# A minibinder against D,D-heptose 1,7-bisphosphate phosphatase

An arginine stands on a loop of the bacterial enzyme D,D-heptose 1,7-bisphosphate phosphatase, with prolines, a histidine and other basic residues around it. A 75-residue minibinder covers this site with a four-stranded sheet and its loops.

Target sequence: MPKNKAIFFDRDGTLNVDVDYLHDPADFVWTEGAIDAVRWANTHGYLAIVVTNQSGVARGYFPENDVTRLHDWMNAELQKCGAHIDAFYYCPHHPAAKIPAYRQDCDCRKPAPGLLLRALREHDIDPAASLMIGDAPRDITCAEQAGVRGVLYTGGDLCAAVRRELG

Starting binder: RRLRWRWYFLTREEFERVARRNGFDAEEILREARRTPDDVYVQGRGFTLDVFPDEEGNLAFQINVLEEDAEEIIR

Backbone model:
């Protein structure tokens, strides 16, 4: 069977408007074209996968369960629009963590590629046929370390940005 | 070939030296880091600097770099 291909999305600043330590759906705002970009992936043979740093967990600003509940909410909202995320990957760690379980130098906090590498293995994804899009240079570095093409999102219609690279 | 990217803590002096050597404005980075509750990332060639407040509110410094390049880049 041929390997899968994926579009990897950063969350904060890419799929949603960046507000520091976002964890409450009430504060969530989709960026322009975000839902369309996910739907485009869904309808063009790409897995849509989120890869995000969530150091707010490590810093004690919100529990890890808030992250997974927000992701469940995001997918519920996407499904109302005929779209879906196939998987969410997040790093809850930070060296300044107040909670010892989250205080570590992990391989998953971007720009380290651990989350991307795990997604590639778990979903049998061809990195060369895939793309990561994010709003920070660390997303590009993360992608490159995993052999995936990185695209810097600088604002505007996210779907247009994706289609320009793949379409 | 397996590439090992590692996070290394830096002293303030090491951070400033790496920043200066690579053409970054260390004072500007520190100023930004004091204004934001979040990490300040700076992308260099073959490394990423991360400046963030520690548990006590003092600035701490890390660098993500290939293990084999760490000594040369940090020195």
């Amino acid at each position: 069977m041929p390997k899968n291909k994926a579009i990897f999305f950063d969350r904060d600043g890419t799929l949603n408007v960046d507000v520091d330590y976002l964890h409450d759906p009430a504060d969530f705002v989709w960026t322009e074209g975000a839902i369309d970009a996910v739907r485009w992936a869904n309808t063009h043979g790409y897995l849509a996968i989120v890869v995000t740093n969530q150091s707010g967990v490590a810093r004690g600003y919100f529990p890890e369960n808030d992250v997974t509940r927000l992701h469940d909410w995001m997918n519920a909202e996407l499904q109302k629009c005929g779209a879906h995320i196939d998987a969410f990957y997040y790093c809850p760690h930070h060296p300044a963590a107040k909670i010892p379980a989250y205080r570590q130098d992990c391989d998953c906090r971007k720009p380290a590629p651990g989350l991307l590498l795990r997604a590639l293995r778990e979903h049998d994804i061809d990195p060369a046929a895939s793309l990561m899009i994010g709003d920070a240079p660390r997303d590009i570095t993360c992608a490159e370390q995993a052999g995936v093409r990185g695209v810097l999102y600088t604002g505007g219609d996210l779907c247009a940005a994706v289609r320009r690279e793949l379409g | 070939r397996r590439l090992r990217w590692r996070w290394y803590f830096l002293t303030r002096e090491e951070f400033e030296r790496v920043a200066r050597r690579n053409g970054f404005d260390a004072e500007e980075i520190l100023r930004e880091a004091r204004r934001t509750p979040d990490d300040v990332y700076v992308q260099g060639r073959g490394f990423t600097l991360d400046v963030f407040p520690d548990e006590e509110g003092n600035l701490a410094f890390q660098i993500n770099v290939l293990e084999e390049d760490a000594e040369e880049i940090i020195r």

The arginine is the target's Arg109, met by the binder's Trp7, Asp39, Tyr41, Asp50 and Gln62. All structures and binding outcomes here are computed predictions, not measurements. Each design carries one or more replacements in the template, meaning the best binder so far, and is judged against it.

## Strand 4 and the target's prolines

The first design is Q62R. The binder's Gln62, on strand 4, lies against the target's Pro95 and hydrogen-bonds to Asp105 and Arg109. The variant is dropped, as it is predicted to bind worse. The model cannot place it with confidence, so its contacts are unknown. Plausibly, a long, positive side chain fits poorly beside Arg109.

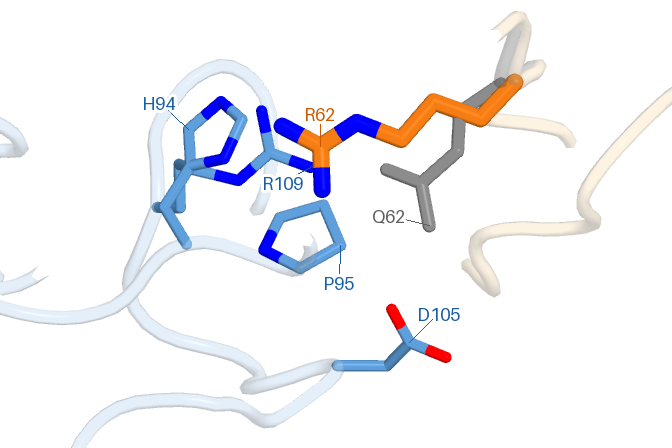
Q62R, laid onto the earlier design's pose near target His94, Pro95, Asp105 and Arg109, with the old side chain gray, the new one orange and target residues blue. Only one of the repeated predictions is pictured each time, with dashes for its possible hydrogen bonds; the discussion ignores those that don't recur across predictions.

N64W changes a residue on the same strand that touches only the target's Pro111. With N64W, predicted binding improves greatly, and this design becomes the template. The tryptophan spreads over Pro111, Ala112, Pro113 and Gln145, and hydrogen-bonds to Gln145. Its broad ring probably buries a largely nonpolar patch that asparagine is too small to cover.

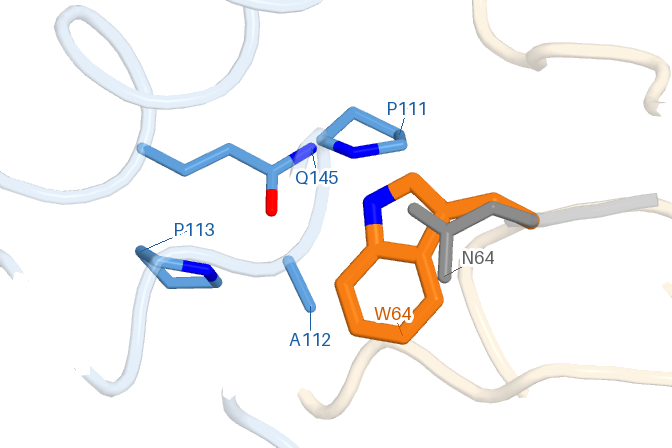
N64W with target Pro111, Ala112, Pro113 and Gln145.

## The rim, from Pro137 to Lys98

Q43A/P53M alters strands 2 and 3. The binder's Gln43 rests on the target's Pro137 and hydrogen-bonds to Thr141, while Pro53 makes a backbone hydrogen bond to Arg59. Per the model, the pair probably leaves affinity about the same, so the template stays. Ala43 only grazes Pro137, Met53 keeps the backbone bond, and the binder's Pro37 and Tyr41 pick up Asp20 and Pro111, respectively. The Thr141 bond looks dispensable, although gains could be masking its loss.

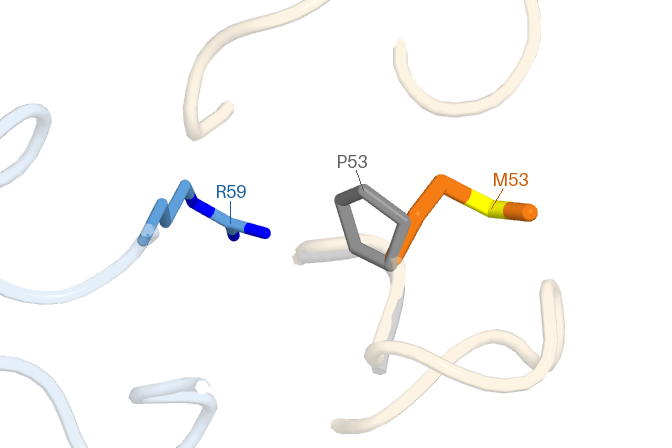
P53M with target Arg59.

E55I replaces a loop glutamate that forms a salt bridge with the target's Arg103, leans on Lys98 and hydrogen-bonds to that lysine's backbone. With E55I installed, the binder is predicted to be about equivalent, and the replacement is not kept. Isoleucine trades those contacts for packing on Ala96. Polar contacts at a rim compete with water, which may be why they are worth little here.

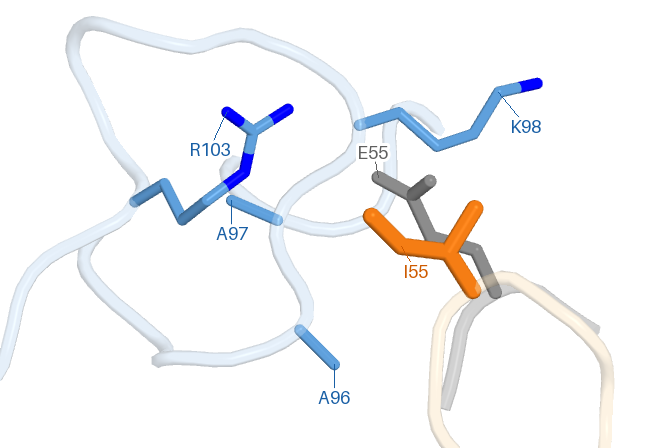
E55I with target Ala96, Ala97, Lys98 and Arg103.

P53K/E55L replaces both that glutamate and the proline whose backbone meets the target's Arg59. Here predicted binding goes up, and the pair enters the template. Lys53 retains the backbone bond, Leu55 lies against Lys98, and the binder's Pro37 gains contact with Asp20. These modest changes do not clearly explain the improvement, and neither replacement can take the credit alone.

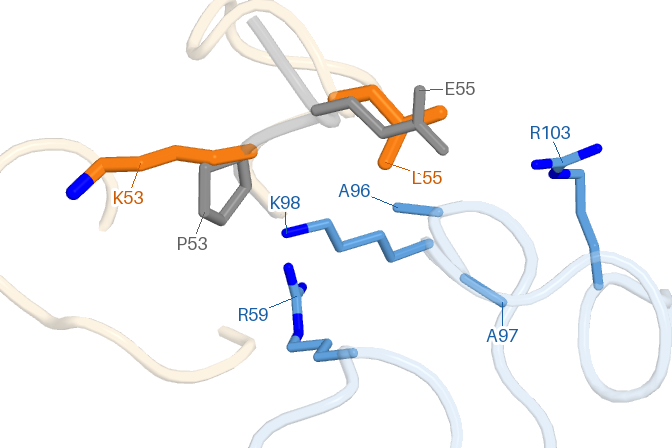
P53K/E55L with target Arg59, Ala96, Ala97, Lys98 and Arg103.

## Around Arg59, His94 and Arg109

D39G removes a loop aspartate that forms salt bridges with the target's Arg59 and Arg109, and both packs against and hydrogen-bonds to His94. If D39G is introduced, binding is expected to weaken sharply, so the template stands. Glycine holds no lasting contact. Elsewhere, the binder's Leu55 gains Ala96 and its Asp38 is no longer close to the like-charged Asp20, but neither change evidently makes up for losing a carboxylate between the arginines.

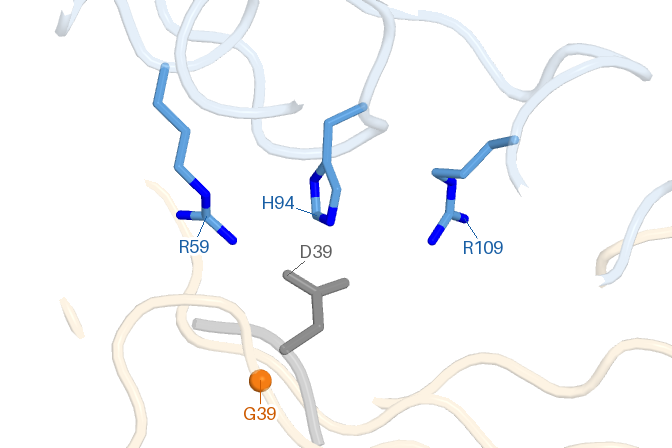
D39G with target Arg59, His94 and Arg109.

F52L/Q62N shrinks two side chains. The binder's Phe52, on strand 3, covers the target's His94, Pro95 and Ala96, while Gln62 touches Pro95 and bonds to Asp105 and Arg109. This variant is predicted to bind far worse and is discarded. No reliable pose emerges. Lost aromatic packing, a shorter reach for the amide, or both could be responsible.

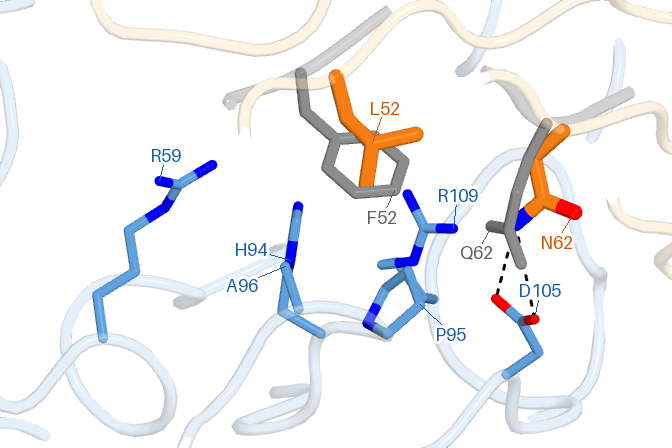
F52L/Q62N with target Arg59, His94, Pro95, Ala96, Asp105 and Arg109.

P37K/Y41F changes a loop and strand 2. The binder's Pro37 sits against the target's Asp20 and Tyr21, with a backbone hydrogen bond to Tyr21. Tyr41 packs against Arg138 and hydrogen-bonds to Arg109. With both replacements, modelled binding holds steady, and neither is adopted. Lys37 keeps its hold on Tyr21 and exchanges Asp20 for Tyr61, while Phe41 stays on Arg138 without the Arg109 bond. The surviving backbone bond and ring contact may be what matters.

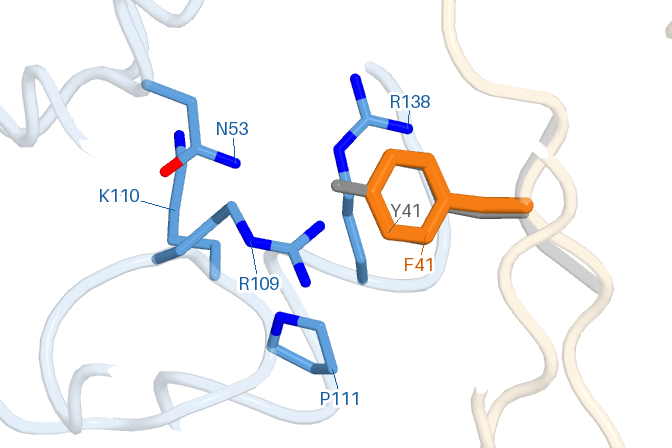
Y41F with target Asn53, Arg109, Lys110, Pro111 and Arg138.

D39N puts an amide in place of the carboxylate that meets the target's Arg59, His94 and Arg109. Per the model, it probably lowers affinity a great deal, and Asp39 stays. Asparagine still hydrogen-bonds to Arg59 and His94 and packs against the histidine, but the salt bridges are gone. Because the two side chains are so similar in shape, the comparison points to negative charge as the key property.

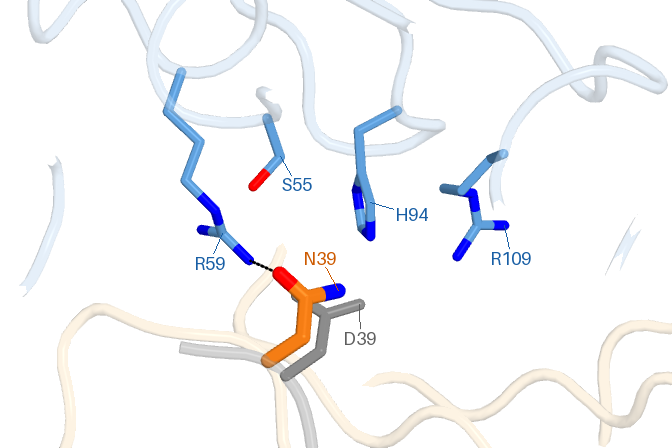
D39N with target Ser55, Arg59, His94 and Arg109.

Y41F alone removes the hydroxyl from the tyrosine that bonds to the target's Arg109 and rests on Arg138. The resulting binder is predicted to be about equivalent, and the template is unchanged. The ring remains against Arg138. The hydroxyl seems to add little, perhaps because Arg109 has other partners on the binder.

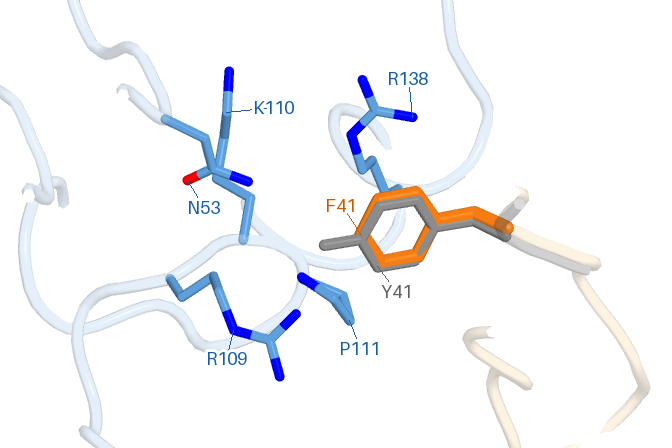
Y41F with target Asn53, Arg109, Lys110, Pro111 and Arg138.

## Strands 2 and 3, from Pro137 to Arg109

Q43T shortens the strand 2 glutamine that contacts the target's Pro137 and Thr141. Predicted binding goes up, and Thr43 joins the template. It keeps the packing on Pro137 and gives up the Thr141 hydrogen bond. No new contact accounts for the gain. Threonine's branched side chain favors strands, so it may steady the sheet while still reaching a proline that alanine only grazes.

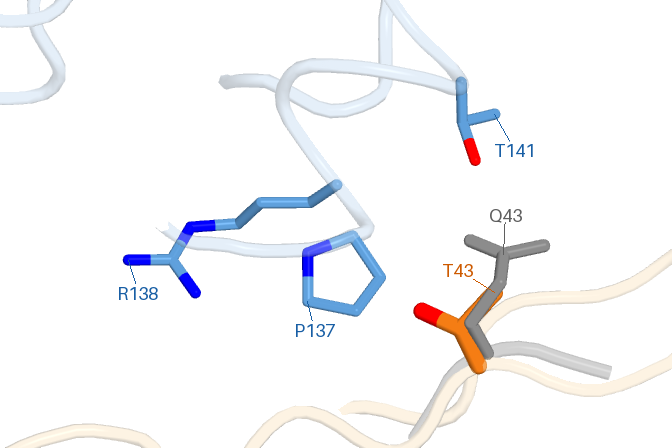
Q43T with target Pro137, Arg138 and Thr141.

D50E/K53F alters strand 3, where the binder's Asp50 forms a salt bridge with the target's Arg109 and the Lys53 backbone bonds to Arg59. If this pair is introduced, binding is expected to weaken greatly, so it is set aside. Glu50 still pairs with Arg109, but the binder's Asp39 and Tyr41 lose their bonds to that arginine. Phe53 lacks the backbone bond and only brushes Arg59 and Ala96. Either disturbance could contribute.

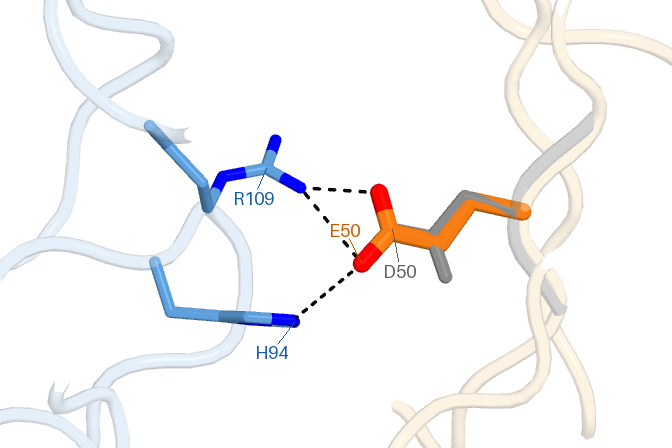
D50E with target His94 and Arg109.

Y41I replaces the binder's aromatic ring that lies on the target's Arg138 and bonds through its hydroxyl to Arg109. The variant is predicted to bind worse and is dropped. Isoleucine scarcely reaches Arg138, and the binder's Asp39 loses its salt bridge to Arg109. Since phenylalanine is tolerated, the likely requirement is a flat ring, which suits packing against arginine and may also support the neighboring salt bridge.

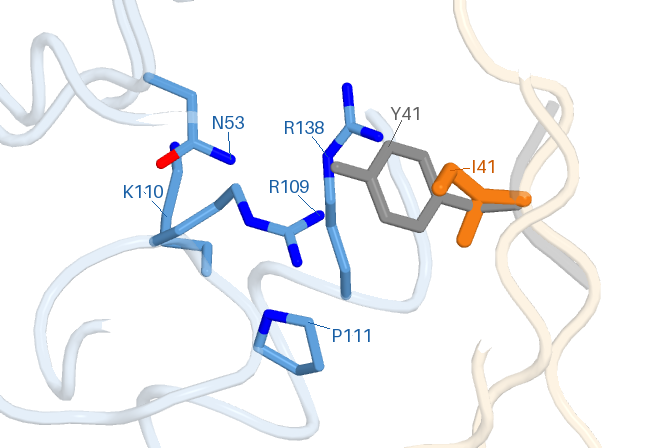
Y41I with target Asn53, Arg109, Lys110, Pro111 and Arg138.

## The His94–Lys98 loop and the adjoining arginines

F9G/L55N removes two hydrophobic side chains. The binder's Phe9, on strand 1, now touches the target's Pro95, and Leu55 lies against Ala96 and Lys98. With F9G/L55N, predicted binding holds steady, and the template is retained. Gly9 has no stable contact, while Asn55 stays on Lys98 and hydrogen-bonds to the Ala97 backbone. Both positions appear peripheral, though the new bond could offset a small loss.

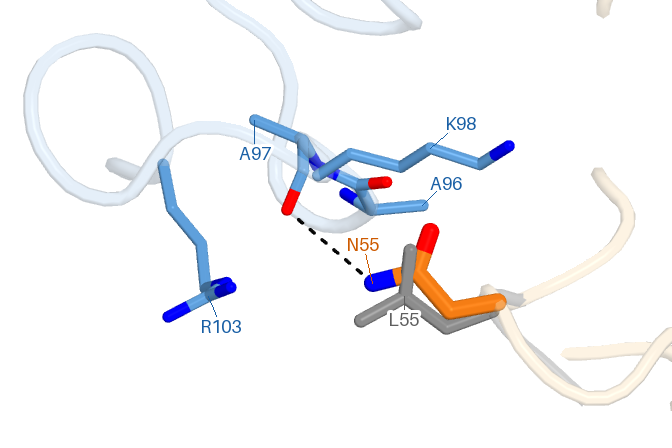
L55N with target Ala96, Ala97, Lys98 and Arg103.

D39Q puts a longer, neutral side chain where aspartate engages the target's Arg59, His94 and Arg109. Per the model, it probably lowers affinity, and it is not carried forward. Glutamine hydrogen-bonds to the target's Ser55, Arg59 and His94, and the binder's Asp50 gains a bond to His94. These may explain why the loss is milder than with glycine or asparagine, yet they apparently cannot replace the salt bridges.

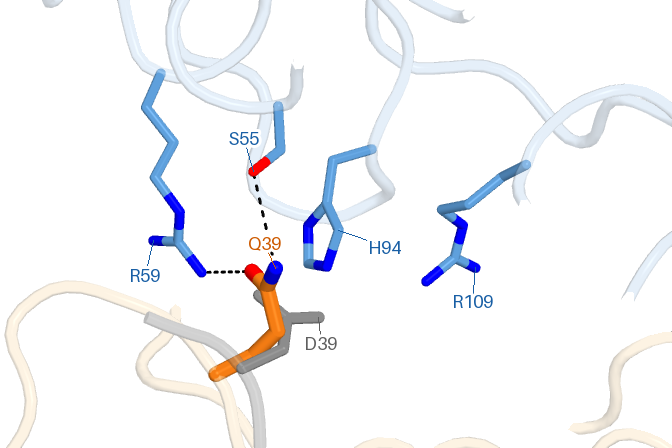
D39Q with target Ser55, Arg59, His94 and Arg109.

D50E alone lengthens the strand 3 acid paired with the target's Arg109. With it installed, the binder is predicted to be inferior, so Asp50 stays. Glutamate keeps its own salt bridge, but the binder's Asp39 again loses Arg109, and Pro37 no longer packs on Tyr21. The extra methylene probably upsets the geometry that lets both acids share the arginine. The larger loss with D50E/K53F suggests that Phe53 adds a cost in that pair.

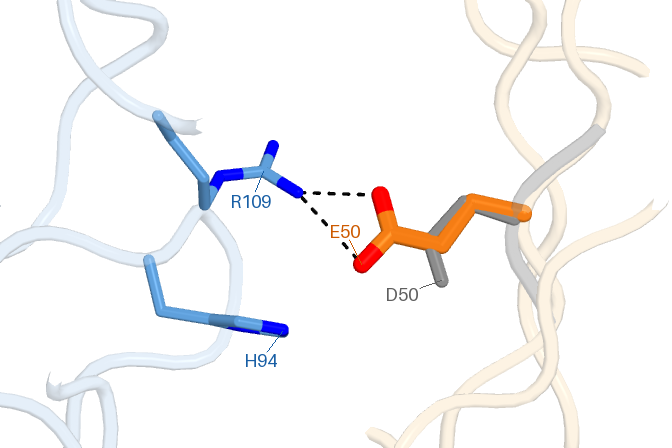
D50E with target His94 and Arg109.

F9M/Q62L replaces two binder residues that touch the target's Pro95, with Gln62 also bonding to Asp105 and Arg109. Predicted binding goes down, and the template holds. Met9 finds no lasting contact, and Leu62 only skims Pro95 and Arg109. The binder's Trp7 also loses Arg109, and Lys53 loses its backbone bond to Arg59. Given the tolerance of glycine at position 9, the missing glutamine bonds are the likelier cause, though this design does not isolate them.

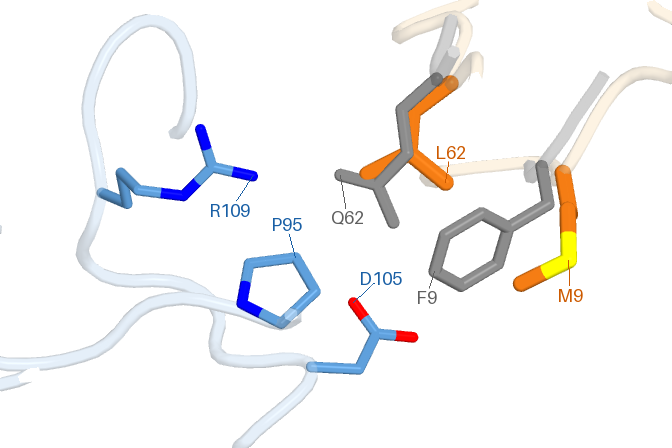
F9M/Q62L with target Pro95, Asp105 and Arg109.

L55G removes the loop side chain resting on the target's Ala96 and Lys98. If L55G is introduced, binding is expected to stay about the same, and Leu55 is retained. Glycine makes no persistent contact, which suggests that this side chain contributes little. In hindsight, leucine packing is an unlikely explanation for the P53K/E55L gain.

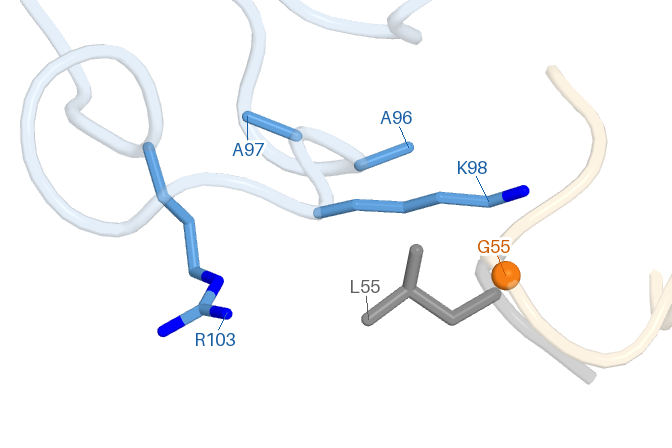
L55G with target Ala96, Ala97, Lys98 and Arg103.

## What the target wants

The best design carries Q43T/P53K/E55L/N64W. It is predicted to bind far better than the starting binder, with a confidently modelled interface.

Best binder: RRLRWRWYFLTREEFERVARRNGFDAEEILREARRTPDDVYVTGRGFTLDVFKDLEGNLAFQIWVLEEDAEEIIR

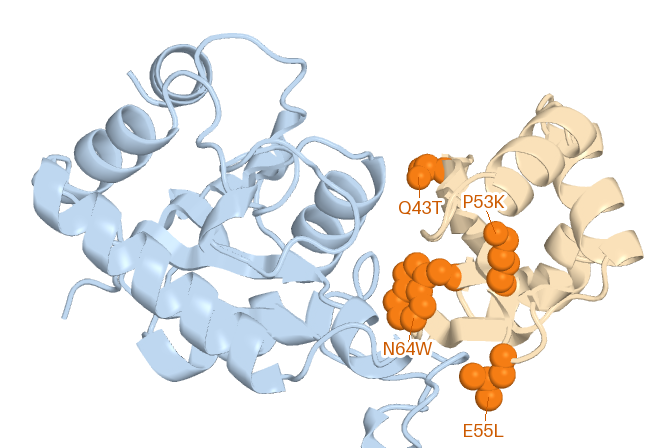
The whole final complex, with the target pale blue, the binder pale orange and the side chains that differ from the start shown as orange spheres.

The predictions favor short acids around the target's arginines: the binder's Asp39 between Arg59 and Arg109, and Asp50 beside Arg109. They also favor an aromatic ring at position 41 against Arg138 and glutamine at 62 bonding to Asp105 and Arg109. Tryptophan at 64, covering Pro111 through Pro113 and Gln145, brings the largest predicted gain, and threonine at 43 against Pro137 adds to it.

The binder's Phe52 and Lys53 are worth retaining, although both positions are tested only in combinations. Its Trp5, Trp7 and Thr48 pack against the target but remain untested. Position 55 accepts varied side chains, and positions 9 and 37 look tolerant on thinner evidence.

The predictions argue against neutralizing position 39, lengthening the acid at 50, removing the ring at 41 or placing arginine at 62. A replacement near the target's Arg109 can keep its own contact while costing a neighbor's, so the binder residues around that arginine are best judged as a group.